# A nanobody against the strand face of a COQ10 START domain

A tyrosine stands out from the β-strands of this target, offering both an aromatic ring to lean on and a hydroxyl to hydrogen-bond with. The target is the coenzyme Q-binding protein COQ10 START domain-containing protein from Nitrososphaerota, or possibly one domain of it.

Target sequence: MPQFSFEKTSTASRDAVYRVFSDYENYQRTSPEFFPSIRIRSVRNNVAVVEEHMNLGDEEFVIMAKHVTDEPVLHDVYVIGGDAKGSHIQEQFIETPEGTKILVDVDLKLKGKMKLGGMFSKNRYQENYEEILDNFIKIAEN

Starting nanobody: EVQLVESGGGVVQPGGSLRLSCVASRIIFGIFAMAWYRQTPGNQRDWLATIRDSGSTFYADSVKGRFTVSRDNAKNTVYLQMNSLRPEDTALYYCRDTFNGYWGQGTLVTVSS

The two are predicted to dock like this:
Amino acid sequence: MPQFSFEKTSTASRDAVYRVFSDYENYQRTSPEFFPSIRIRSVRNNVAVVEEHMNLGDEEFVIMAKHVTDEPVLHDVYVIGGDAKGSHIQEQFIETPEGTKILVDVDLKLKGKMKLGGMFSKNRYQENYEEILDNFIKIAEN
Amino acid sequence: EVQLVESGGGVVQPGGSLRLSCVASRIIFGIFAMAWYRQTPGNQRDWLATIRDSGSTFYADSVKGRFTVSRDNAKNTVYLQMNSLRPEDTALYYCRDTFNGYWGQGTLVTVSS
Repeated sequence: MPQFSFEKTSTASRDAVYRVFSDYENYQRTSPEFFPSIRIRSVRNNVAVVEEHMNLGDEEFVIMAKHVTDEPVLHDVYVIGGDAKGSHIQEQFIETPEGTKILVDVDLKLKGKMKLGGMFSKNRYQENYEEILDNFIKIAEN
Repeated sequence: EVQLVESGGGVVQPGGSLRLSCVASRIIFGIFAMAWYRQTPGNQRDWLATIRDSGSTFYADSVKGRFTVSRDNAKNTVYLQMNSLRPEDTALYYCRDTFNGYWGQGTLVTVSS
């Protein structure tokens, strides 16, 4: 059960970074290489359920994700169905003099062959997920 | 609707300990992940610790080793054990249901001589 955490920084404002990271509705449009398909299933206040195809390195995850927001500070993603069901991502956005610090914690629930095969190393999943977030930071900074 | 009620705050001497509790309403059966935050006036809320329903825990560097989060799923209760308290730990302490996005009302902790 890989759990990993890391930190990112950006020169963009917290509002700008938050808007990109939490903009699930537009993930496919802005980042199609990482999100080939996005379908909104429901939105109620600060909670959304989203069907996501997500490329994590060479692997495609097809998930039902629950996004829970407290703008501009918190974004939680729960995988409530599909690949990696039971996984949780916690994102926190901290205003700094230089811009924004993002604290990320991932509790990844892998099943079957994903759990046992070449998926043992949490560093590979962390590196691939960081690539997605680096793309989001690039978007927020432009 | 989830109701979260924090308790256990109070006045304590530097170096002392307090144990905070957060009780979630039965309406939300299953507290997936619960988190503790604190806030001082004029500042954003600082994340302190998260505990998942599996029992796995995650801590901010500022409290690692001094604070311990735990849960009793049968009672829908999450605890924050705070040891070696310092004046800078003075704050309003909140719990949060991260799955549903709800906040408690907070419990005040004051660390002063």

All structures and binding effects here are computed estimates that experiments would have to confirm. Numbering runs sequentially along each chain, with no antibody scheme.

That tyrosine is target Tyr78, and the nanobody meets it with Phe32 of CDR1 and with Thr98 and Phe99 of CDR3. CDR2 covers a polar patch around target His88, Asp105 and Asp107. The framework takes part too, with Tyr37 and Trp103 lying against target Leu74. Each round mutates the working design, meaning the best so far, and is compared with it.

## The acidic patch and the CDR3 contacts

Round 1 makes R52Y/T57A in CDR2. Binder Arg52 hydrogen-bonds to target His88 and forms salt bridges with Asp105 and Asp107, while binder Thr57 has no lasting contact. The variant ranks far worse and cannot be placed reliably on the target. Losing a positive charge beside the aspartates is the likely cause, though the mutations are not tested separately.

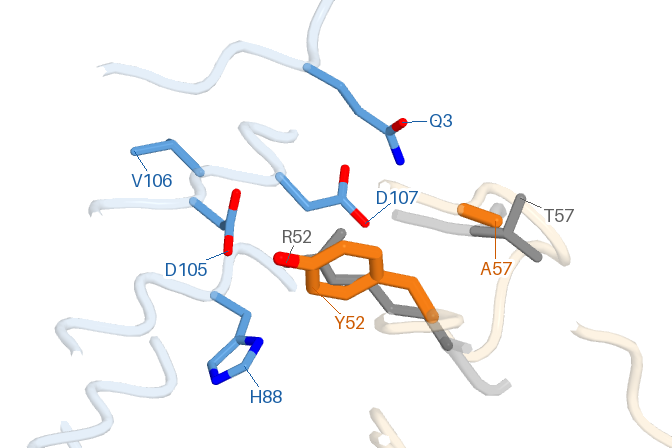
R52Y/T57A near target Gln3, His88, Asp105 and Asp107, with old side chains in gray, new ones in orange and target residues in blue. Throughout, dashed lines are the polar contacts of just the one model drawn; the text counts only contacts that most of the models share.

Round 2 turns to CDR3 with F99L. The ring of binder Phe99 rests against target Lys66, Tyr78 and Ile80, and its backbone hydrogen-bonds to Lys66. The mutation is predicted to be strongly deleterious, leaving no well-defined complex. Leucine is still hydrophobic, so this surface probably calls for the breadth and flatness of a ring.

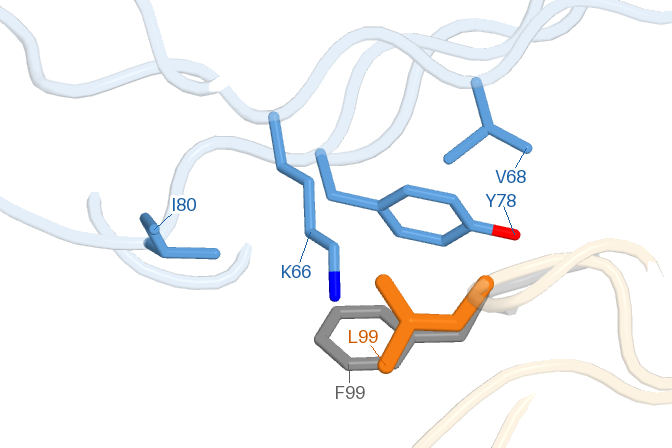
F99L beside target Lys66, Val68, Tyr78 and Ile80.

In round 3, R52S alone replaces the arginine that spans target His88 and the aspartates. This ranks far worse. No dependable binding mode emerges, presumably because serine has neither the reach nor the charge to serve that patch.

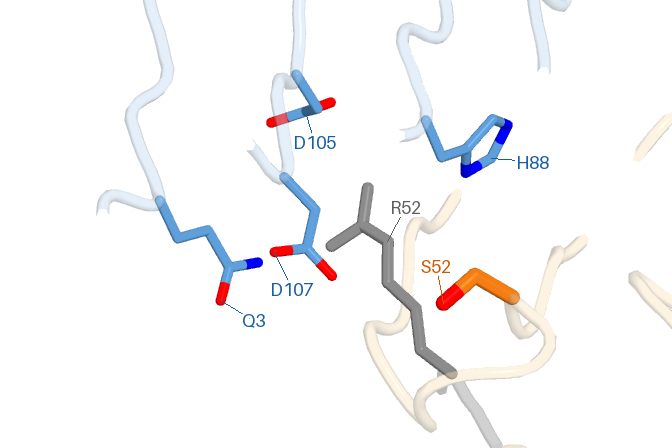
R52S with target Gln3, His88, Asp105 and Asp107.

Round 4, R52N/F99S, changes both the arginine at the acidic patch and the ring against target Tyr78. The pair is predicted to be highly deleterious, and the nanobody's position becomes uncertain. Asparagine cannot form a salt bridge and serine offers little nonpolar surface, so either could be responsible.

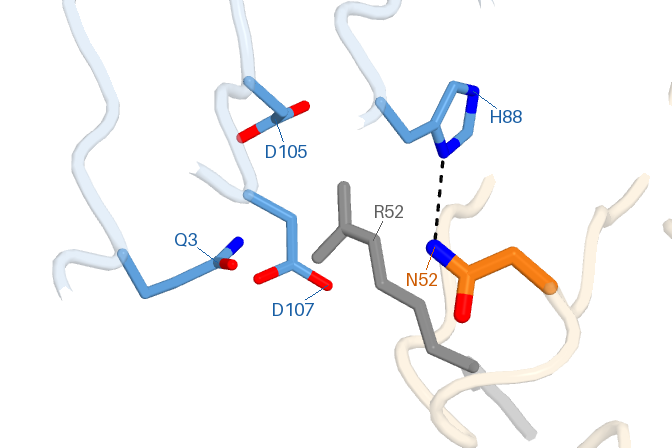
R52N facing target His88, Asp105 and Asp107.

Round 5 introduces N100P/G101L. Binder Asn100 only grazes target Val47, Lys66 and Val68, and binder Gly101 lightly meets target Asn46 and Val68. The result ranks far worse, with no trustworthy placement. Such faint contacts hardly explain it; proline's rigidity or the loss of glycine's freedom may distort the loop that presents Phe99. The starting sequence remains the working design.

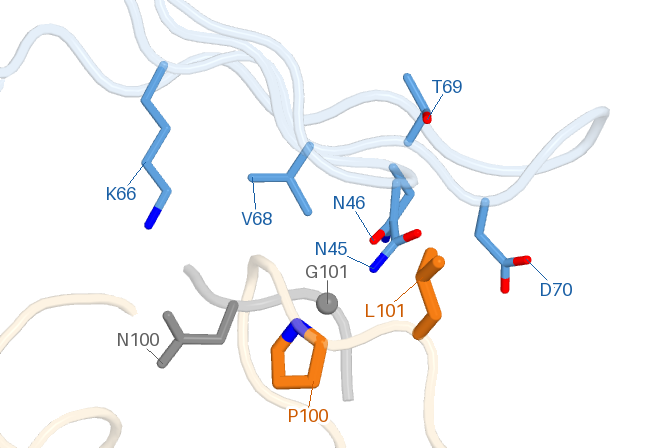
N100P/G101L overlaid on the working design's pose, near target Asn46, Lys66, Val68 and Asp70.

## The polar edge under CDR2 and the CDR3 turn

Round 6 brings D53E/F58N. Binder Asp53 makes no persistent contact, and binder Phe58 lies over target Ser5 and Asp105. This variant ranks better and becomes the working design. Asn58 stays against Asp105 and now hydrogen-bonds to both it and Ser5, while Glu53 finds no regular partner. An amide plausibly suits a hydroxyl and a carboxylate better than a phenyl ring does, although a contribution from Glu53 cannot be excluded.

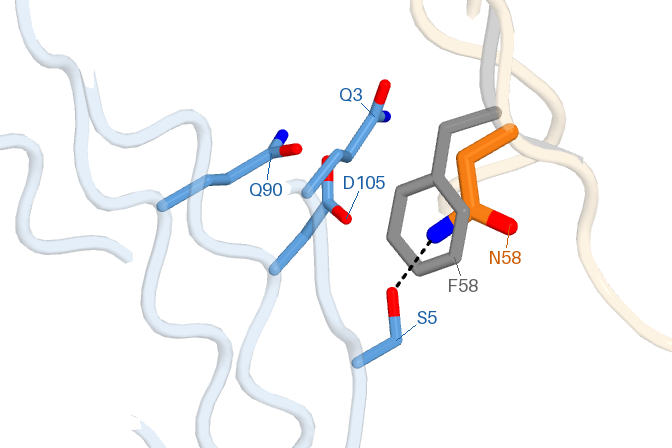
F58N among target Gln3, Ser5, Gln90 and Asp105.

Round 7 tries F99L in this new background, where the phenylalanine still sits on target Lys66, Tyr78 and Ile80. Again it ranks far worse, without a settled binding mode. The changes in CDR2 apparently do not relieve the need for the ring.

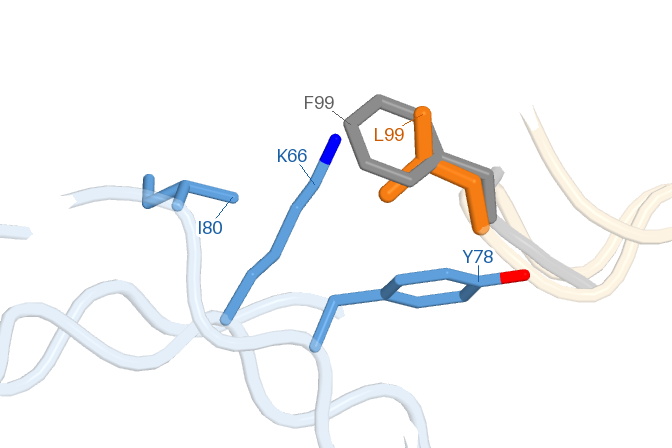
F99L next to target Lys66, Tyr78 and Ile80.

Round 8 combines R52Y/G101F. Binder Arg52 holds target His88 and the aspartates, now with a hydrogen bond to the Asp105 backbone as well, and binder Gly101 brushes target Asn46 and Val68. The combination is predicted to be strongly deleterious, and no credible complex results. Lost charge, a crowded CDR3 turn or both could account for it.

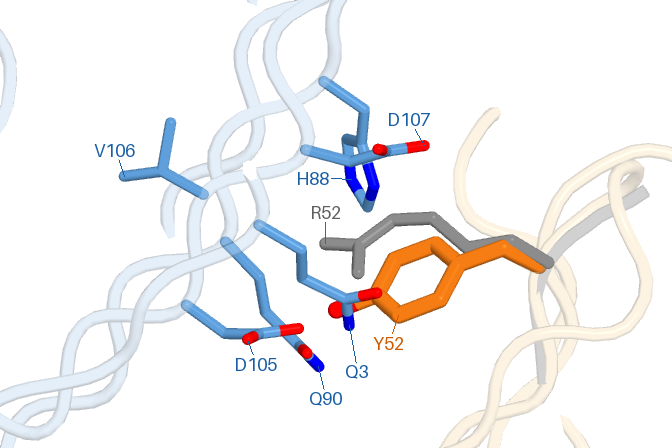
R52Y superimposed on the working design's pose, with target His88, Gln90, Asp105 and Asp107.

In round 9 the mutations are T57V/N58S. Binder Thr57 just reaches target Gln3, and binder Asn58 hydrogen-bonds to target Ser5 and Asp105. The variant ranks far worse. Val57 has no stable contact, and Ser58 touches Asp105 without those hydrogen bonds.

The nanobody also shifts: its Arg52 loses the salt bridge to target Asp105, its Arg96 leaves target Leu74, and its Ala33 trades a backbone hydrogen bond to target Tyr78 for packing. Serine may be too short to hold CDR2 in register, though the valine could share the blame.

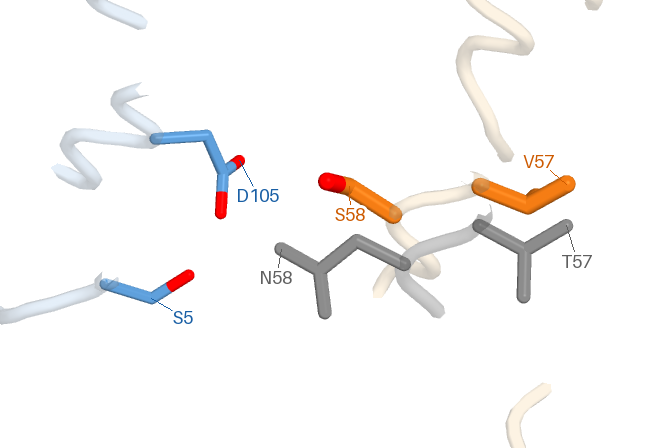
T57V/N58S beside target Ser5 and Asp105.

Round 10 makes the single mutation N100I, at an asparagine that skims target Asn46, Val47, Lys66 and Val68. It is predicted to be severely deleterious, and the docking is no longer well defined. The contacts offer little explanation. Asparagine tolerates backbone angles that are difficult for β-branched isoleucine, so its role may be to shape the turn.

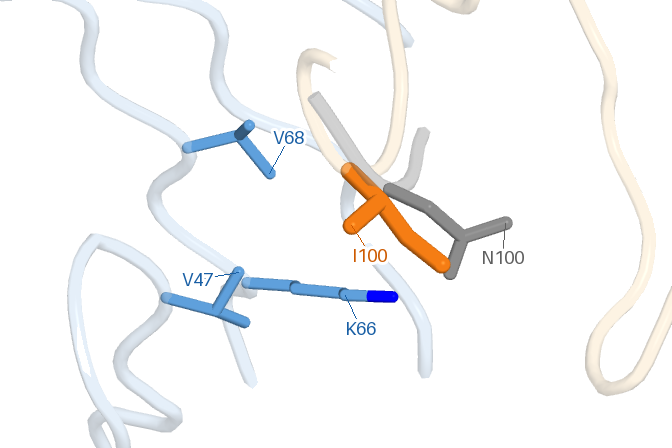
N100I overlaid on the working design's pose, near target Val47, Lys66 and Val68.

Round 11, T57K/N58T, returns to the threonine near target Gln3 and the asparagine bonded to target Ser5 and Asp105. This pair ranks worse. Lys57 finds no consistent partner, and Thr58, still against Asp105, hydrogen-bonds to target Gln90 instead.

The whole binder moves. Its Tyr37 leaves target Leu74 to bond with Asp70, and its Trp47 gains contact with target Leu74 and Gln90. The hydrogen bonds from binder Ala33 to target Tyr78 and from binder Gln44 to target Arg14 disappear. As with serine, a short hydroxyl side chain seems a poor substitute for the amide, but position 57 changes in both rounds.

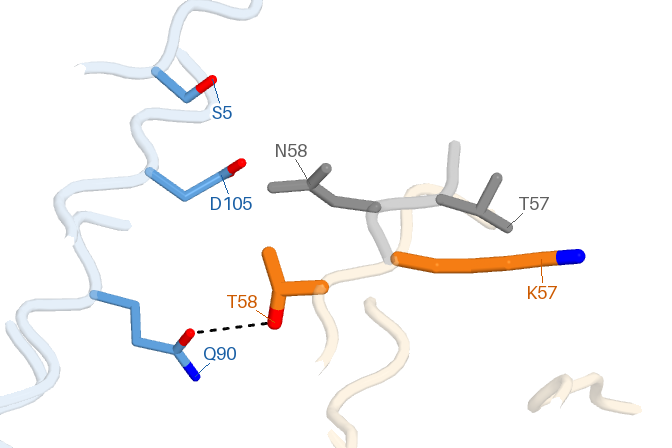
T57K/N58T with target Ser5, Gln90 and Asp105.

Round 12 tests T50W/S56D. Binder Thr50 and Ser56 hydrogen-bond to target Gln90 and Gln3, respectively. The change is predicted to be deleterious. Both bonds go, with Trp50 leaning on target Asp105 and Asp56 sitting close to target Asp107. The lost bonds and repulsion between the carboxylates are each plausible costs.

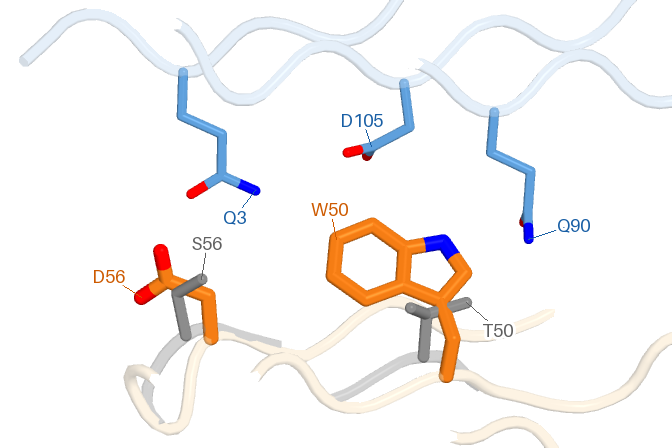
T50W/S56D near target Gln3, Gln90 and Asp105.

With R52E/F99L, round 13 alters the arginine paired with the target's aspartates and the ring on target Lys66, Tyr78 and Ile80. It ranks far worse and yields no reliable placement. F99L alone is enough for such a drop, and a glutamate facing the acidic patch probably adds repulsion.

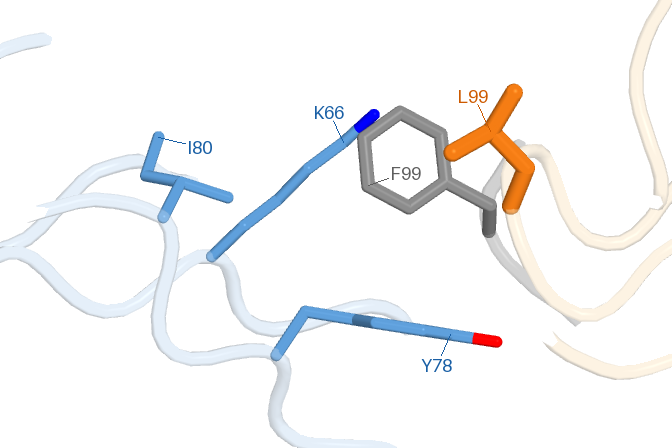
F99L laid onto the working design's pose, with target Lys66, Tyr78 and Ile80.

Round 14 makes S54T/N100Q. Binder Ser54 has no regular contact at this stage, and binder Asn100 only skirts the surface around target Lys66. Conservative as they look, the mutations together are predicted to be strongly deleterious, leaving the complex ill defined. Lost contacts do not explain this. Taken with N100I, it suggests that the turn needs asparagine's particular geometry, although Thr54 may contribute. The working design is still the one from round 6.

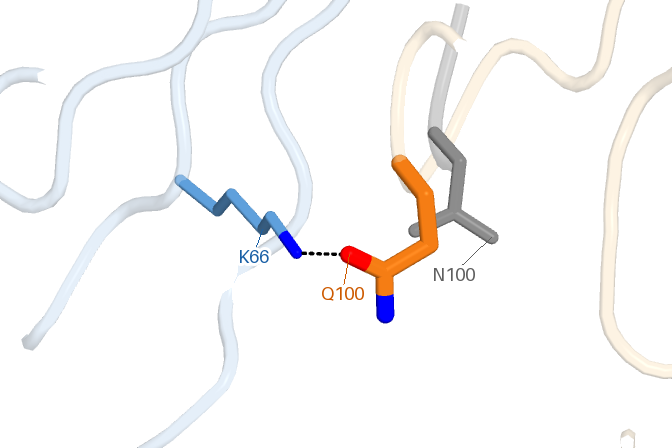
N100Q beside target Lys66.

## CDR1 and the base of CDR3

Round 15 changes CDR1 with F29S/F32I. Binder Phe29 has no sustained contact, and binder Phe32 by now touches target Tyr78 only lightly. The pair is predicted to be beneficial and is carried forward. Ser29 likewise has no steady partner, and Ile32 remains a marginal contact.

The differences appear nearby. Binder Ala33 exchanges its backbone hydrogen bond to target Tyr78 for packing, and the backbone of binder Phe99 gains a hydrogen bond to that tyrosine. A less bulky CDR1 may let the loops settle around it, but neither mutation can be credited alone.

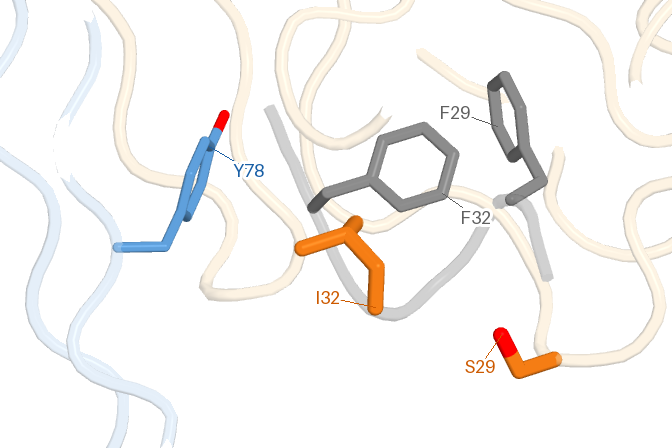
F29S/F32I with target Tyr78.

Round 16 applies R96E/T98A, where binder Arg96 lies against target Leu74 and binder Thr98 hydrogen-bonds to target Tyr78. The variant ranks far worse, with no convincing binding mode. Alanine lacks the bonding hydroxyl, and glutamate would bring negative charge near target Asp70 and Asp76, the latter a salt-bridge partner of Arg96 in the starting design. Either could matter.

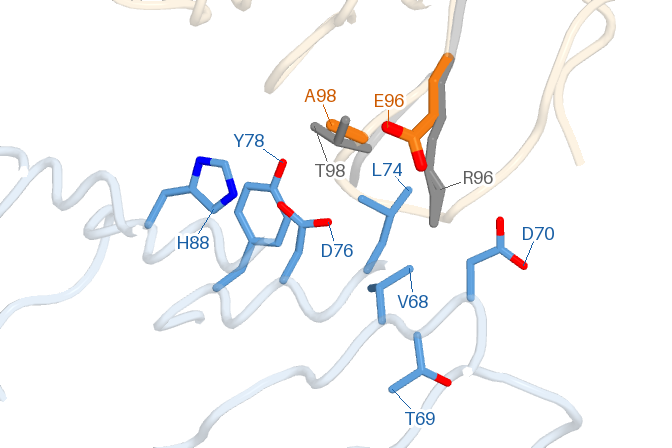
R96E/T98A superimposed on the working design's pose, near target Asp70, Leu74, Asp76 and Tyr78.

In round 17, R96K exchanges the arginine on target Leu74 for another positive residue. The mutation is predicted to be strongly deleterious. Lys96 forms a salt bridge with target Asp70 but gives up the Leu74 contact. Charge alone thus seems insufficient, and arginine's length and flat guanidinium group may be what fits here.

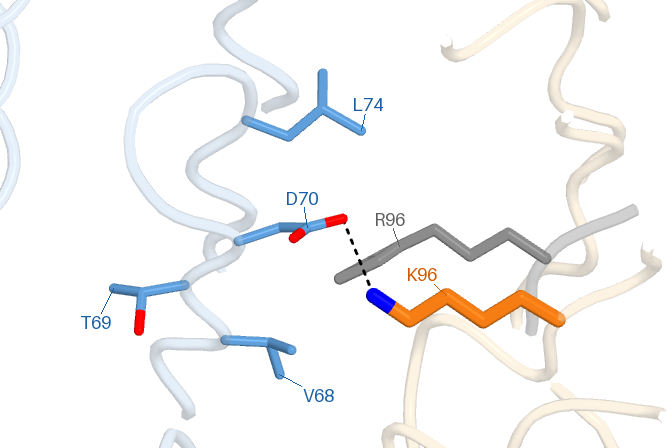
R96K among target Val68, Thr69, Asp70 and Leu74.

Round 18 makes I28T, at a CDR1 isoleucine with no lasting target contact. It ranks better and becomes the working design. Thr28 has no such contact either, so the interface does not explain the gain. An effect on the loop's conformation or solvation is possible.

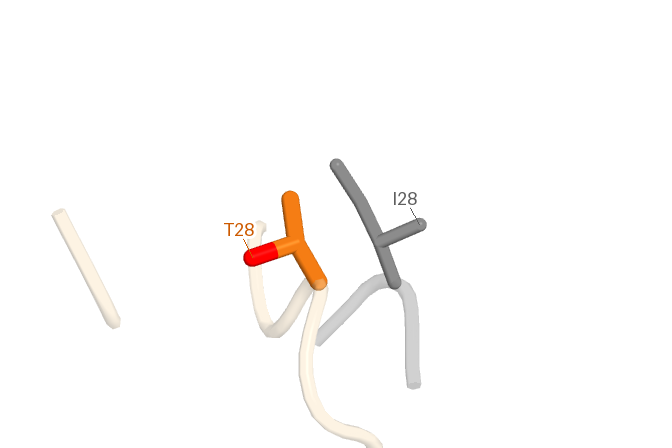
I28T in CDR1, with no target residue close enough to be drawn.

## The interface as a whole

The best design overall is the one from round 18. It carries I28T/F29S/F32I/D53E/F58N and ranks far better than the start, with a confidently predicted interface.

Final nanobody: EVQLVESGGGVVQPGGSLRLSCVASRITSGIIAMAWYRQTPGNQRDWLATIRESGSTNYADSVKGRFTVSRDNAKNTVYLQMNSLRPEDTALYYCRDTFNGYWGQGTLVTVSS

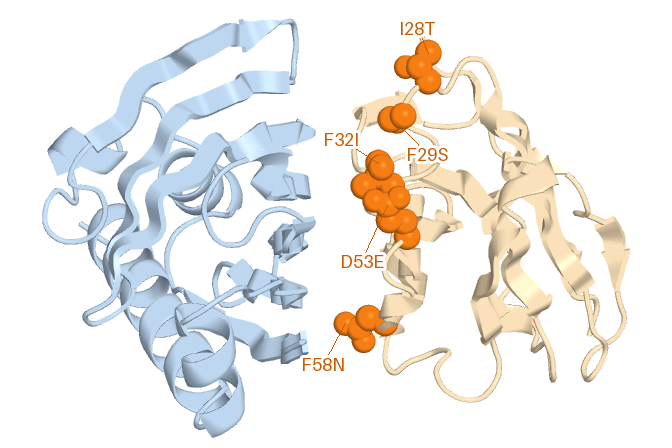
The whole final complex, with the target in pale blue, the binder in pale orange and side chains that differ from the start as orange spheres.

Around target Tyr78, the predictions favor a phenylalanine at binder position 99 that also covers target Lys66 and Ile80, with Thr98 hydrogen-bonding alongside. They favor a lighter, more polar CDR1 as well, with Thr28 and Ser29 off the interface and, in the final model, Ile32 and Ala33 resting on the tyrosine.

At the acidic patch, they favor arginine at binder position 52 and asparagine at 58, whose amide bonds to target Ser5 and Asp105. Small hydroxyl side chains complete the modelled network, with binder Thr50, Ser54 and Ser56 bonding to target Gln90, Asp107 and Gln3, respectively. Over target Leu74 the preferred residue is binder Arg96, accompanied by framework Tyr37 and Trp103. These framework contacts, like those of Gln44 and Trp47, are never varied, so their importance is untested.

The predictions argue against shrinking binder Phe99, replacing either arginine (even with lysine at 96), and placing acidic side chains beside the target's aspartates. They also favor leaving binder Asn100 and probably Gly101 alone, since residues that hardly meet the target may still shape the loop that does.